Reshaping a minibinder against a PemK/MazF family toxin

The target is a PemK/MazF family toxin from a type II toxin-antitoxin system of a Chloroflexota bacterium.

Target sequence: MMNGWLSGHLCLTFVRRGNSNVVGDLVLAPLPFTDLSELKVRPVVVVADVGMRDWIVCQITSRWPERMLRIQIADSDLHNGNIRVISYARPDRIFTLNERVFRRTLGRLTDAKRDEILAAVRNLF

The starting design is a helical minibinder of 80 residues: MSYRKRMLKKAKKHKKKHPKEFKKKEKKNKKWIKKYWTPENGFDILNALYNAGLISKEILLFLYEIVREIFGLDDDDDDD

A model of the two together, with the target as the first chain:
Amino acid sequence: MMNGWLSGHLCLTFVRRGNSNVVGDLVLAPLPFTDLSELKVRPVVVVADVGMRDWIVCQITSRWPERMLRIQIADSDLHNGNIRVISYARPDRIFTLNERVFRRTLGRLTDAKRDEILAAVRNLF
Amino acid sequence: MSYRKRMLKKAKKHKKKHPKEFKKKEKKNKKWIKKYWTPENGFDILNALYNAGLISKEILLFLYEIVREIFGLDDDDDDD
């Protein structure tokens, strides 16, 4: 158990981050419902607030170079944080996850890249 | 009556009022939704997209009926 009294410092840090995620955050999360029964941790982009700490997220991959429906994310696309490998958001791979399962914030997308991904999600329909 | 059932009734009426637009949305979305969404999550994703302002009410209603058709999700609950 992570010892609750650690929470003083962590709570301040957590509150400093706005105490929640925002649309455009790049986070690591386990993907529990694909064919990954072992809970593989992968990066995702936060796309929409569902409420009750649930979020729509968009899967990110480093190796799916299909000619369509991917949006490149490079280091220059992060407002803060760092992504070590050029990656691709797949707007057609969206899921609902509770933020409790988010492991680590990798950074936040620039407004331009965030809006590009949101537009791609909107244009799916 | 549950929220999903109410929405599906509205979606059925909406389809009848706008059959050409429904067919356009069906053609655009049926294959990729069937490929990537699941029976368990389809309506929840649509509700979240609507509540987040990513799709309009009109699109939500078209997609509700499309998801129902793809997965056959609501006929087991009652006769609707």

Every structure and binding outcome described here is a computational prediction, not a measurement.

The binder gathers around F125, the last residue of the target chain. Binder residues K28, N29, W32, W37, L49, I55 and L63 all pack against it, and K25 hydrogen-bonds to its backbone. On one side, the binder's second helix reaches the target's D92 and R93 through W32 and Y36. On the other, A48 and L49 of its third helix rest on target strand residues V50 and I56, while L54, in the following loop, meets the target's helical L118.

Each variant is made from, and compared with, the best design so far, called the parent. Mutations always refer to the binder.

1. K25V+L63I changes a lysine that hydrogen-bonds to the backbone of target F125 and a leucine that packs on the same residue. The variant ranks about level with the parent, which is kept. V25 makes no steady contact, while I63 still touches F125 and binder I59 joins it. Either the hydrogen bond matters little or the added packing offsets its loss.

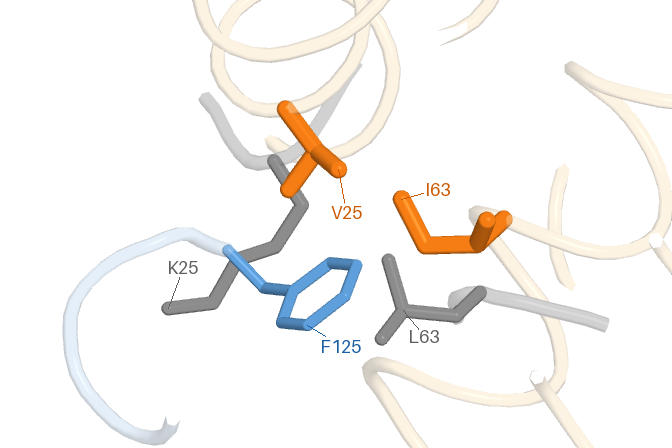
K25V+L63I beside target F125, with old side chains in gray, new ones in orange and target residues in blue. Dashes in these pictures mark polar contacts in a single prediction; the text follows the consensus of the predictions, so the two can differ.

2. A52H+L54Q replaces an alanine that grazes target A48 and the leucine resting on target L118. The predicted effect is strongly negative, and no reliable pose emerges. A polar glutamine probably suits this greasy spot poorly, and histidine may be too large for position 52.

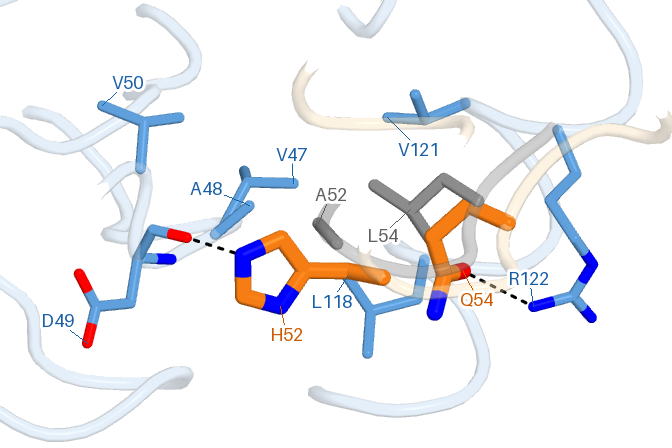
A52H+L54Q near target V47, A48, V50, L118, V121 and R122.

3. A52I+L54S revisits those two contacts with target A48 and L118, using a branched hydrophobic residue and a small polar one. It scores far below the parent, with its placement uncertain. Both variants at this pair enlarge position 52 and make position 54 polar, so either change could be responsible.

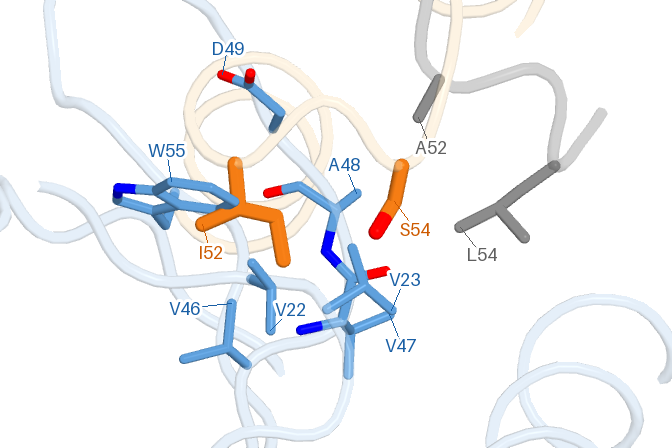
A52I+L54S, laid onto the earlier design's pose, near target V46, V47, A48, D49 and W55.

4. K25V+K28V swaps out two lysines that hydrogen-bond to the target backbone, K25 at F125 and K28 at N123. K28 also packs on F125. The variant is predicted to bind much worse and finds no convincing position. Since K25V was tolerated in variant 1, suspicion falls on K28V: valine is short and has no side-chain hydrogen-bond donor.

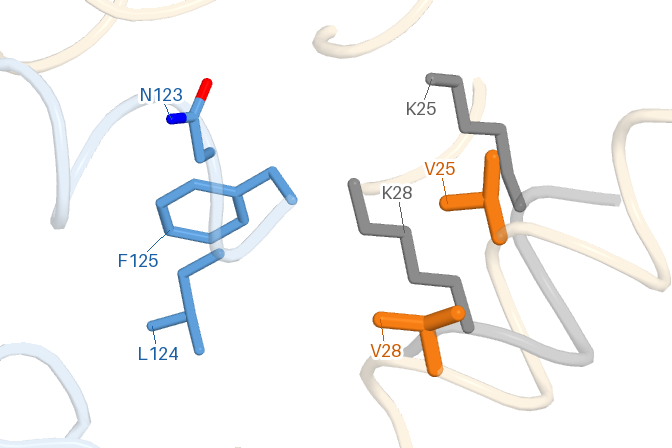
K25V+K28V beside target N123, L124 and F125.

5. K28M+A52V alters the lysine that contacts target N123 and F125, along with the alanine at the edge of target A48. This design ranks far lower, and the model cannot place it with confidence. Methionine has roughly lysine's reach but lacks its charged amine, which may matter here. Crowding by valine at 52 is also possible.

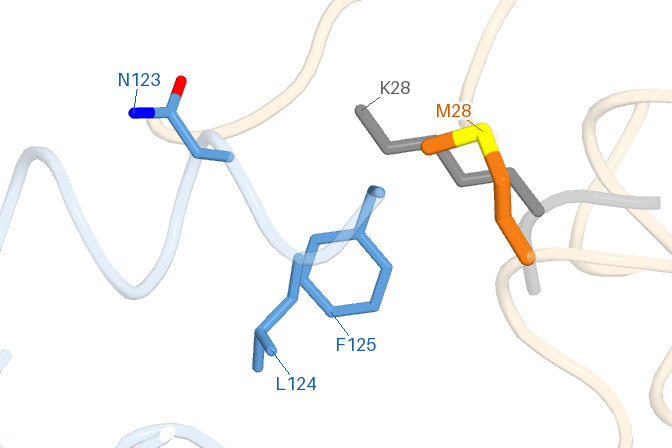
K28M beside target N123, L124 and F125.

6. K28R+L49I makes conservative changes to the lysine bonded to target N123 and the leucine lying on target I56 and F125. The result is expected to be a weaker binder. R28 keeps the lysine's contacts and adds a hydrogen bond to the backbone of target L124, but I49 touches only F125. The lost packing on I56 is a plausible cause, since isoleucine branches nearer the backbone and fills space differently.

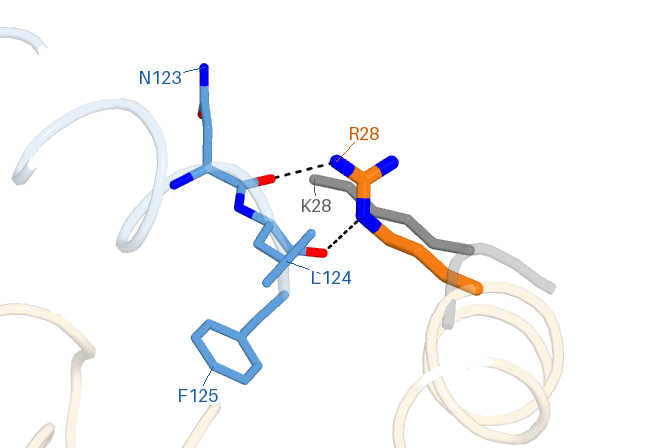
K28R beside target N123, L124 and F125.

7. N29Y+W32R replaces an asparagine against target F125 and a tryptophan that spans target D92, L124 and F125. It is predicted to bind far worse, with no dependable pose. Arginine could in principle pair with D92, but it is probably a poor substitute for a broad ring against the two hydrophobic residues. Tyrosine may also overfill position 29.

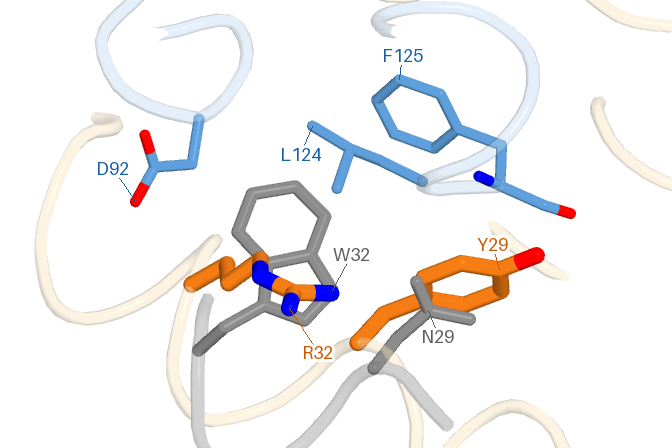
N29Y+W32R near target D92, L124 and F125.

8. I45V+L49F trims an isoleucine that brushes target I56, I94 and T96, and enlarges the leucine on target I56 and F125. The variant falls far below the parent in rank, and its binding mode is unresolved. A rigid ring may not fit where leucine did, and valine would withdraw further from the target's strands.

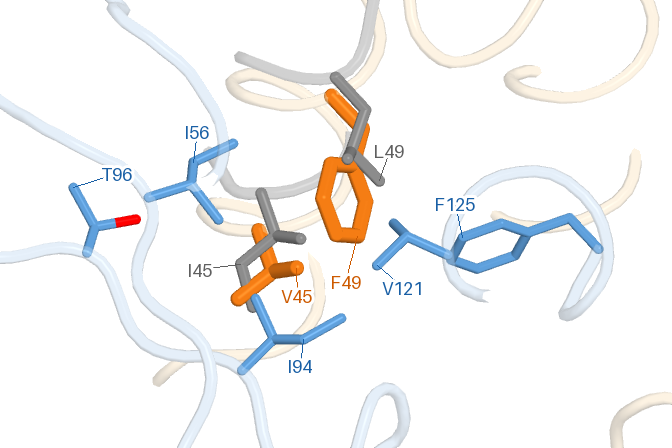
I45V+L49F among target I56, I94, T96, V121 and F125.

9. K25G+N29Y changes two neighbors of target F125, one bonded to its backbone and one packed against it. The predicted effect is sharply negative, again without a trustworthy pose. N29Y is shared with variant 7, which suggests that the ring is unwelcome, although glycine could also loosen the binder's helix.

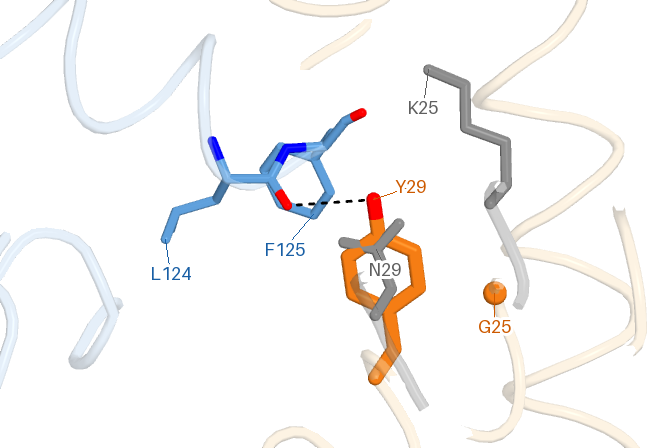
K25G+N29Y beside target L124 and F125.

10. N51K+L54F changes an asparagine with no steady target contact and the leucine on target L118. The variant ranks higher and becomes the parent. F54 packs on target V47, A48, L118, V121 and R122, while K51 lies against target V50 and hydrogen-bonds to its backbone. The ring appears to fill a mostly hydrophobic patch between strand and helix that leucine only partly covered, consistent with the poor showing of polar residues here. Either mutation may contribute to the gain.

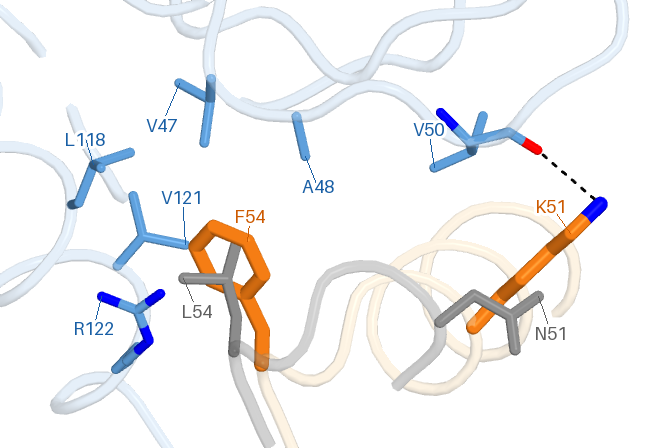
N51K+L54F with target V47, A48, V50, L118, V121 and R122.

11. Y36L+I45M replaces a tyrosine that hydrogen-bonds to target R90 and packs on D92 and R93, together with the isoleucine now touching target I94. This design is predicted to bind better, so both mutations are carried forward. L36 gives up the hydrogen bond but keeps the packing. M45 extends across target I94, F95 and T96, and binder K28 gains contact with target L124. Methionine's long, flexible chain probably follows the strand better, and the smaller leucine may let the helix settle.

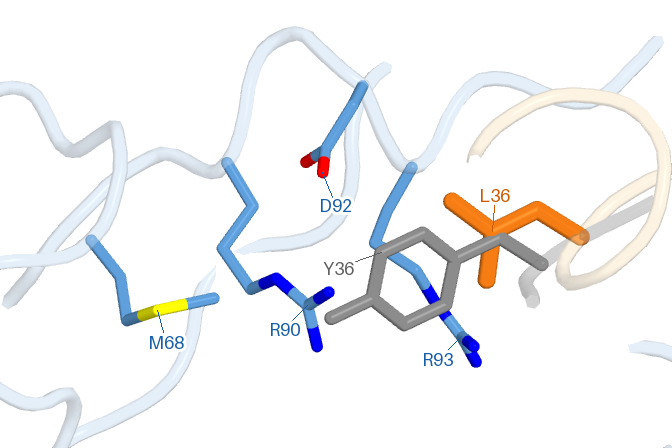
Y36L near target M68, R90, D92 and R93.

12. W37E+M45V puts an acid in place of a tryptophan on target F125 and shortens the methionine along target I94, F95 and T96. It scores far below the parent. E37 lies against target P32, F33 and T34 instead, V45 reaches only I94, and binder L36 loses target D92 and R93. Removing two large hydrophobic side chains seems to unseat this side of the interface.

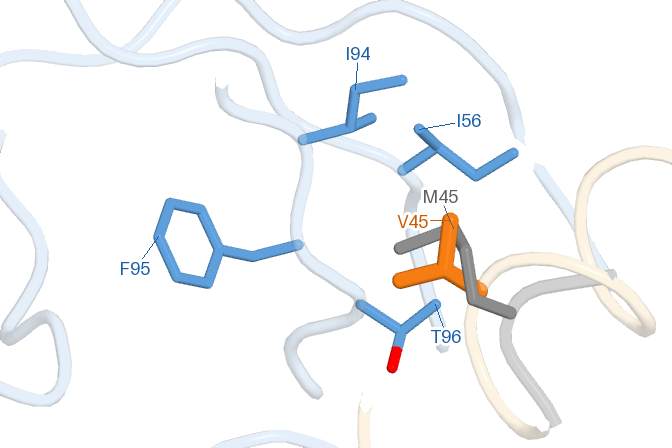
M45V beside target I56, I94, F95 and T96.

13. N29L+W32M changes the asparagine on target F125 and the tryptophan across target D92, L124 and F125. The variant ranks lower. M32 loses L124, which L29 now touches. Binder F22 reaches F125 and K25 bonds to the backbone of target N123, but K28 loses its hold on N123, L124 and F125. The helix apparently shifts, perhaps for want of the tryptophan ring, and the new contacts do not compensate.

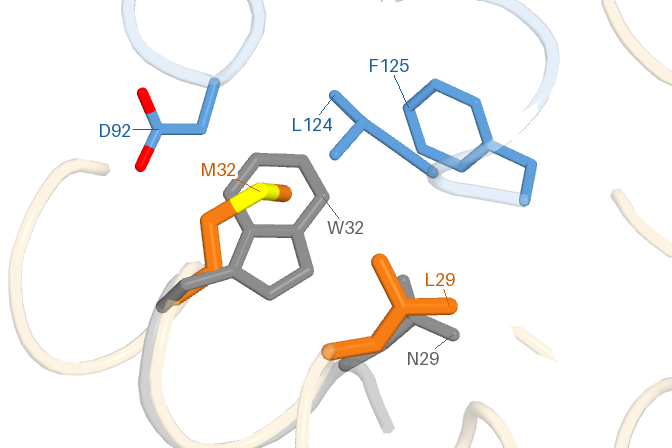
N29L+W32M near target D92, L124 and F125.

14. L36Y+N41M restores tyrosine where leucine packs on target D92 and R93, and changes a loop asparagine with no steady target contact. The outcome is expected to be a much weaker binder. Y36 regains its hydrogen bond to target R90 and M41 makes no lasting contact, while binder K28 comes away from target N123, L124 and F125. Tyrosine may tilt the helix, but it coexisted with K28's bond to N123 in the starting design, so an effect of M41 on the loop is also possible.

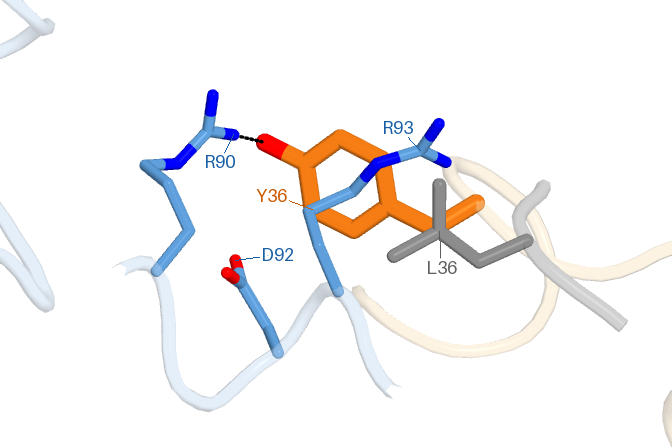
L36Y near target R90, D92 and R93.

15. K35E+W37E places glutamates at a lysine with no steady target contact and at the tryptophan on target F125. Predicted binding is far worse, and no pose is well supported. As in variant 12, a charged side chain probably cannot replace the aromatic cover over F125. The charge reversal at 35 may add to the cost.

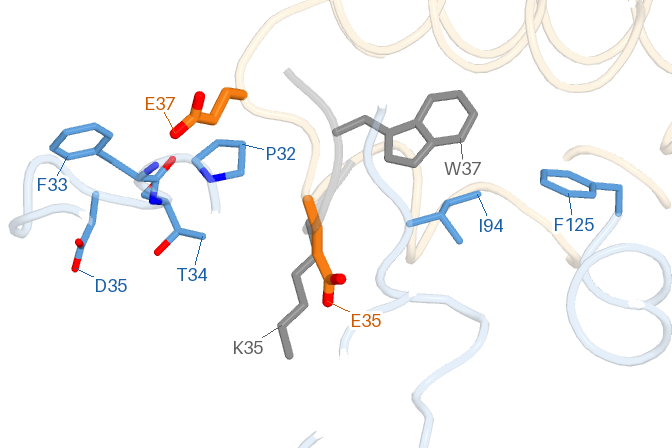
K35E+W37E, laid onto the earlier design's pose, near target P32, F33, T34, D35, I94 and F125.

16. L36Y+W37E alters the leucine on target D92 and R93 and the adjacent tryptophan on target F125. It ranks far below the parent and cannot be positioned reliably. W37E has now accompanied a large drop with three different partners, which points to the tryptophan's importance, though it was never changed alone.

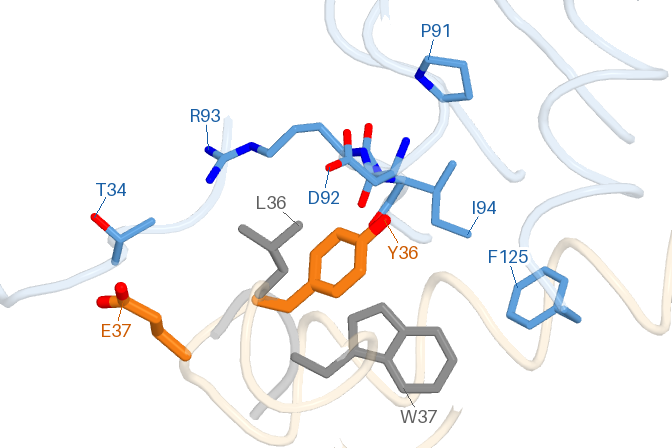
L36Y+W37E, laid onto the earlier design's pose, near target T34, P91, D92, R93, I94 and F125.

The best design overall is variant 11, which carries Y36L+I45M+N51K+L54F. It ranks far above the starting design, and its interface is predicted with confidence.

Final sequence: MSYRKRMLKKAKKHKKKHPKEFKKKEKKNKKWIKKLWTPENGFDMLNALYKAGFISKEILLFLYEIVREIFGLDDDDDDD

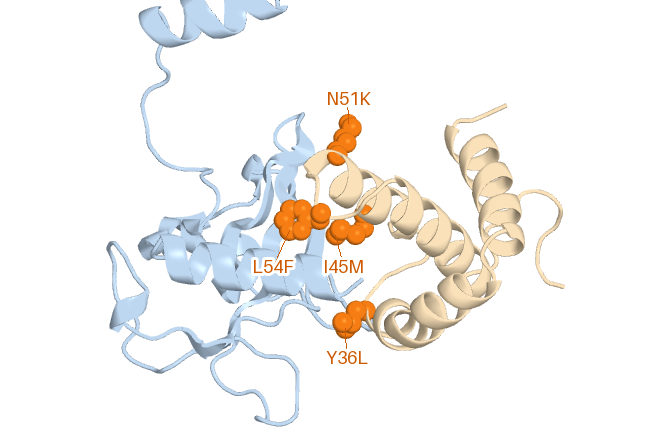
The final complex, with the target in pale blue, the binder in pale orange and side chains that differ from the start as orange spheres.

The predictions favor a binder that encloses the target's terminal F125 in a largely hydrophobic pocket, formed here by W32, W37, L49, I55 and L63, with N29 alongside. At the rim, they favor a long, positively charged side chain such as K28, which can hydrogen-bond to the backbone of target N123. Positions 25 and 63 look more forgiving.

Beyond that pocket, the preferred designs spread nonpolar side chains over the neighboring surface: an aromatic ring at 54 between target V47, A48, L118 and V121, a long flexible chain at 45 along target I94, F95 and T96, and leucine at 36 against target D92 and R93. Lysine at 51 accompanies these, although its contact with target V50 is not a steady feature of the final model.

The predictions argue against replacing either tryptophan, especially with a charged residue, and against polar residues at 54, valine at 45, tyrosine at 29, larger residues at 52 and reshaping L49. An extra hydrogen bond, as with R28 or Y36, does not guarantee a higher rank when packing is lost elsewhere. Because all mutations came in pairs, these preferences for individual positions remain inferences.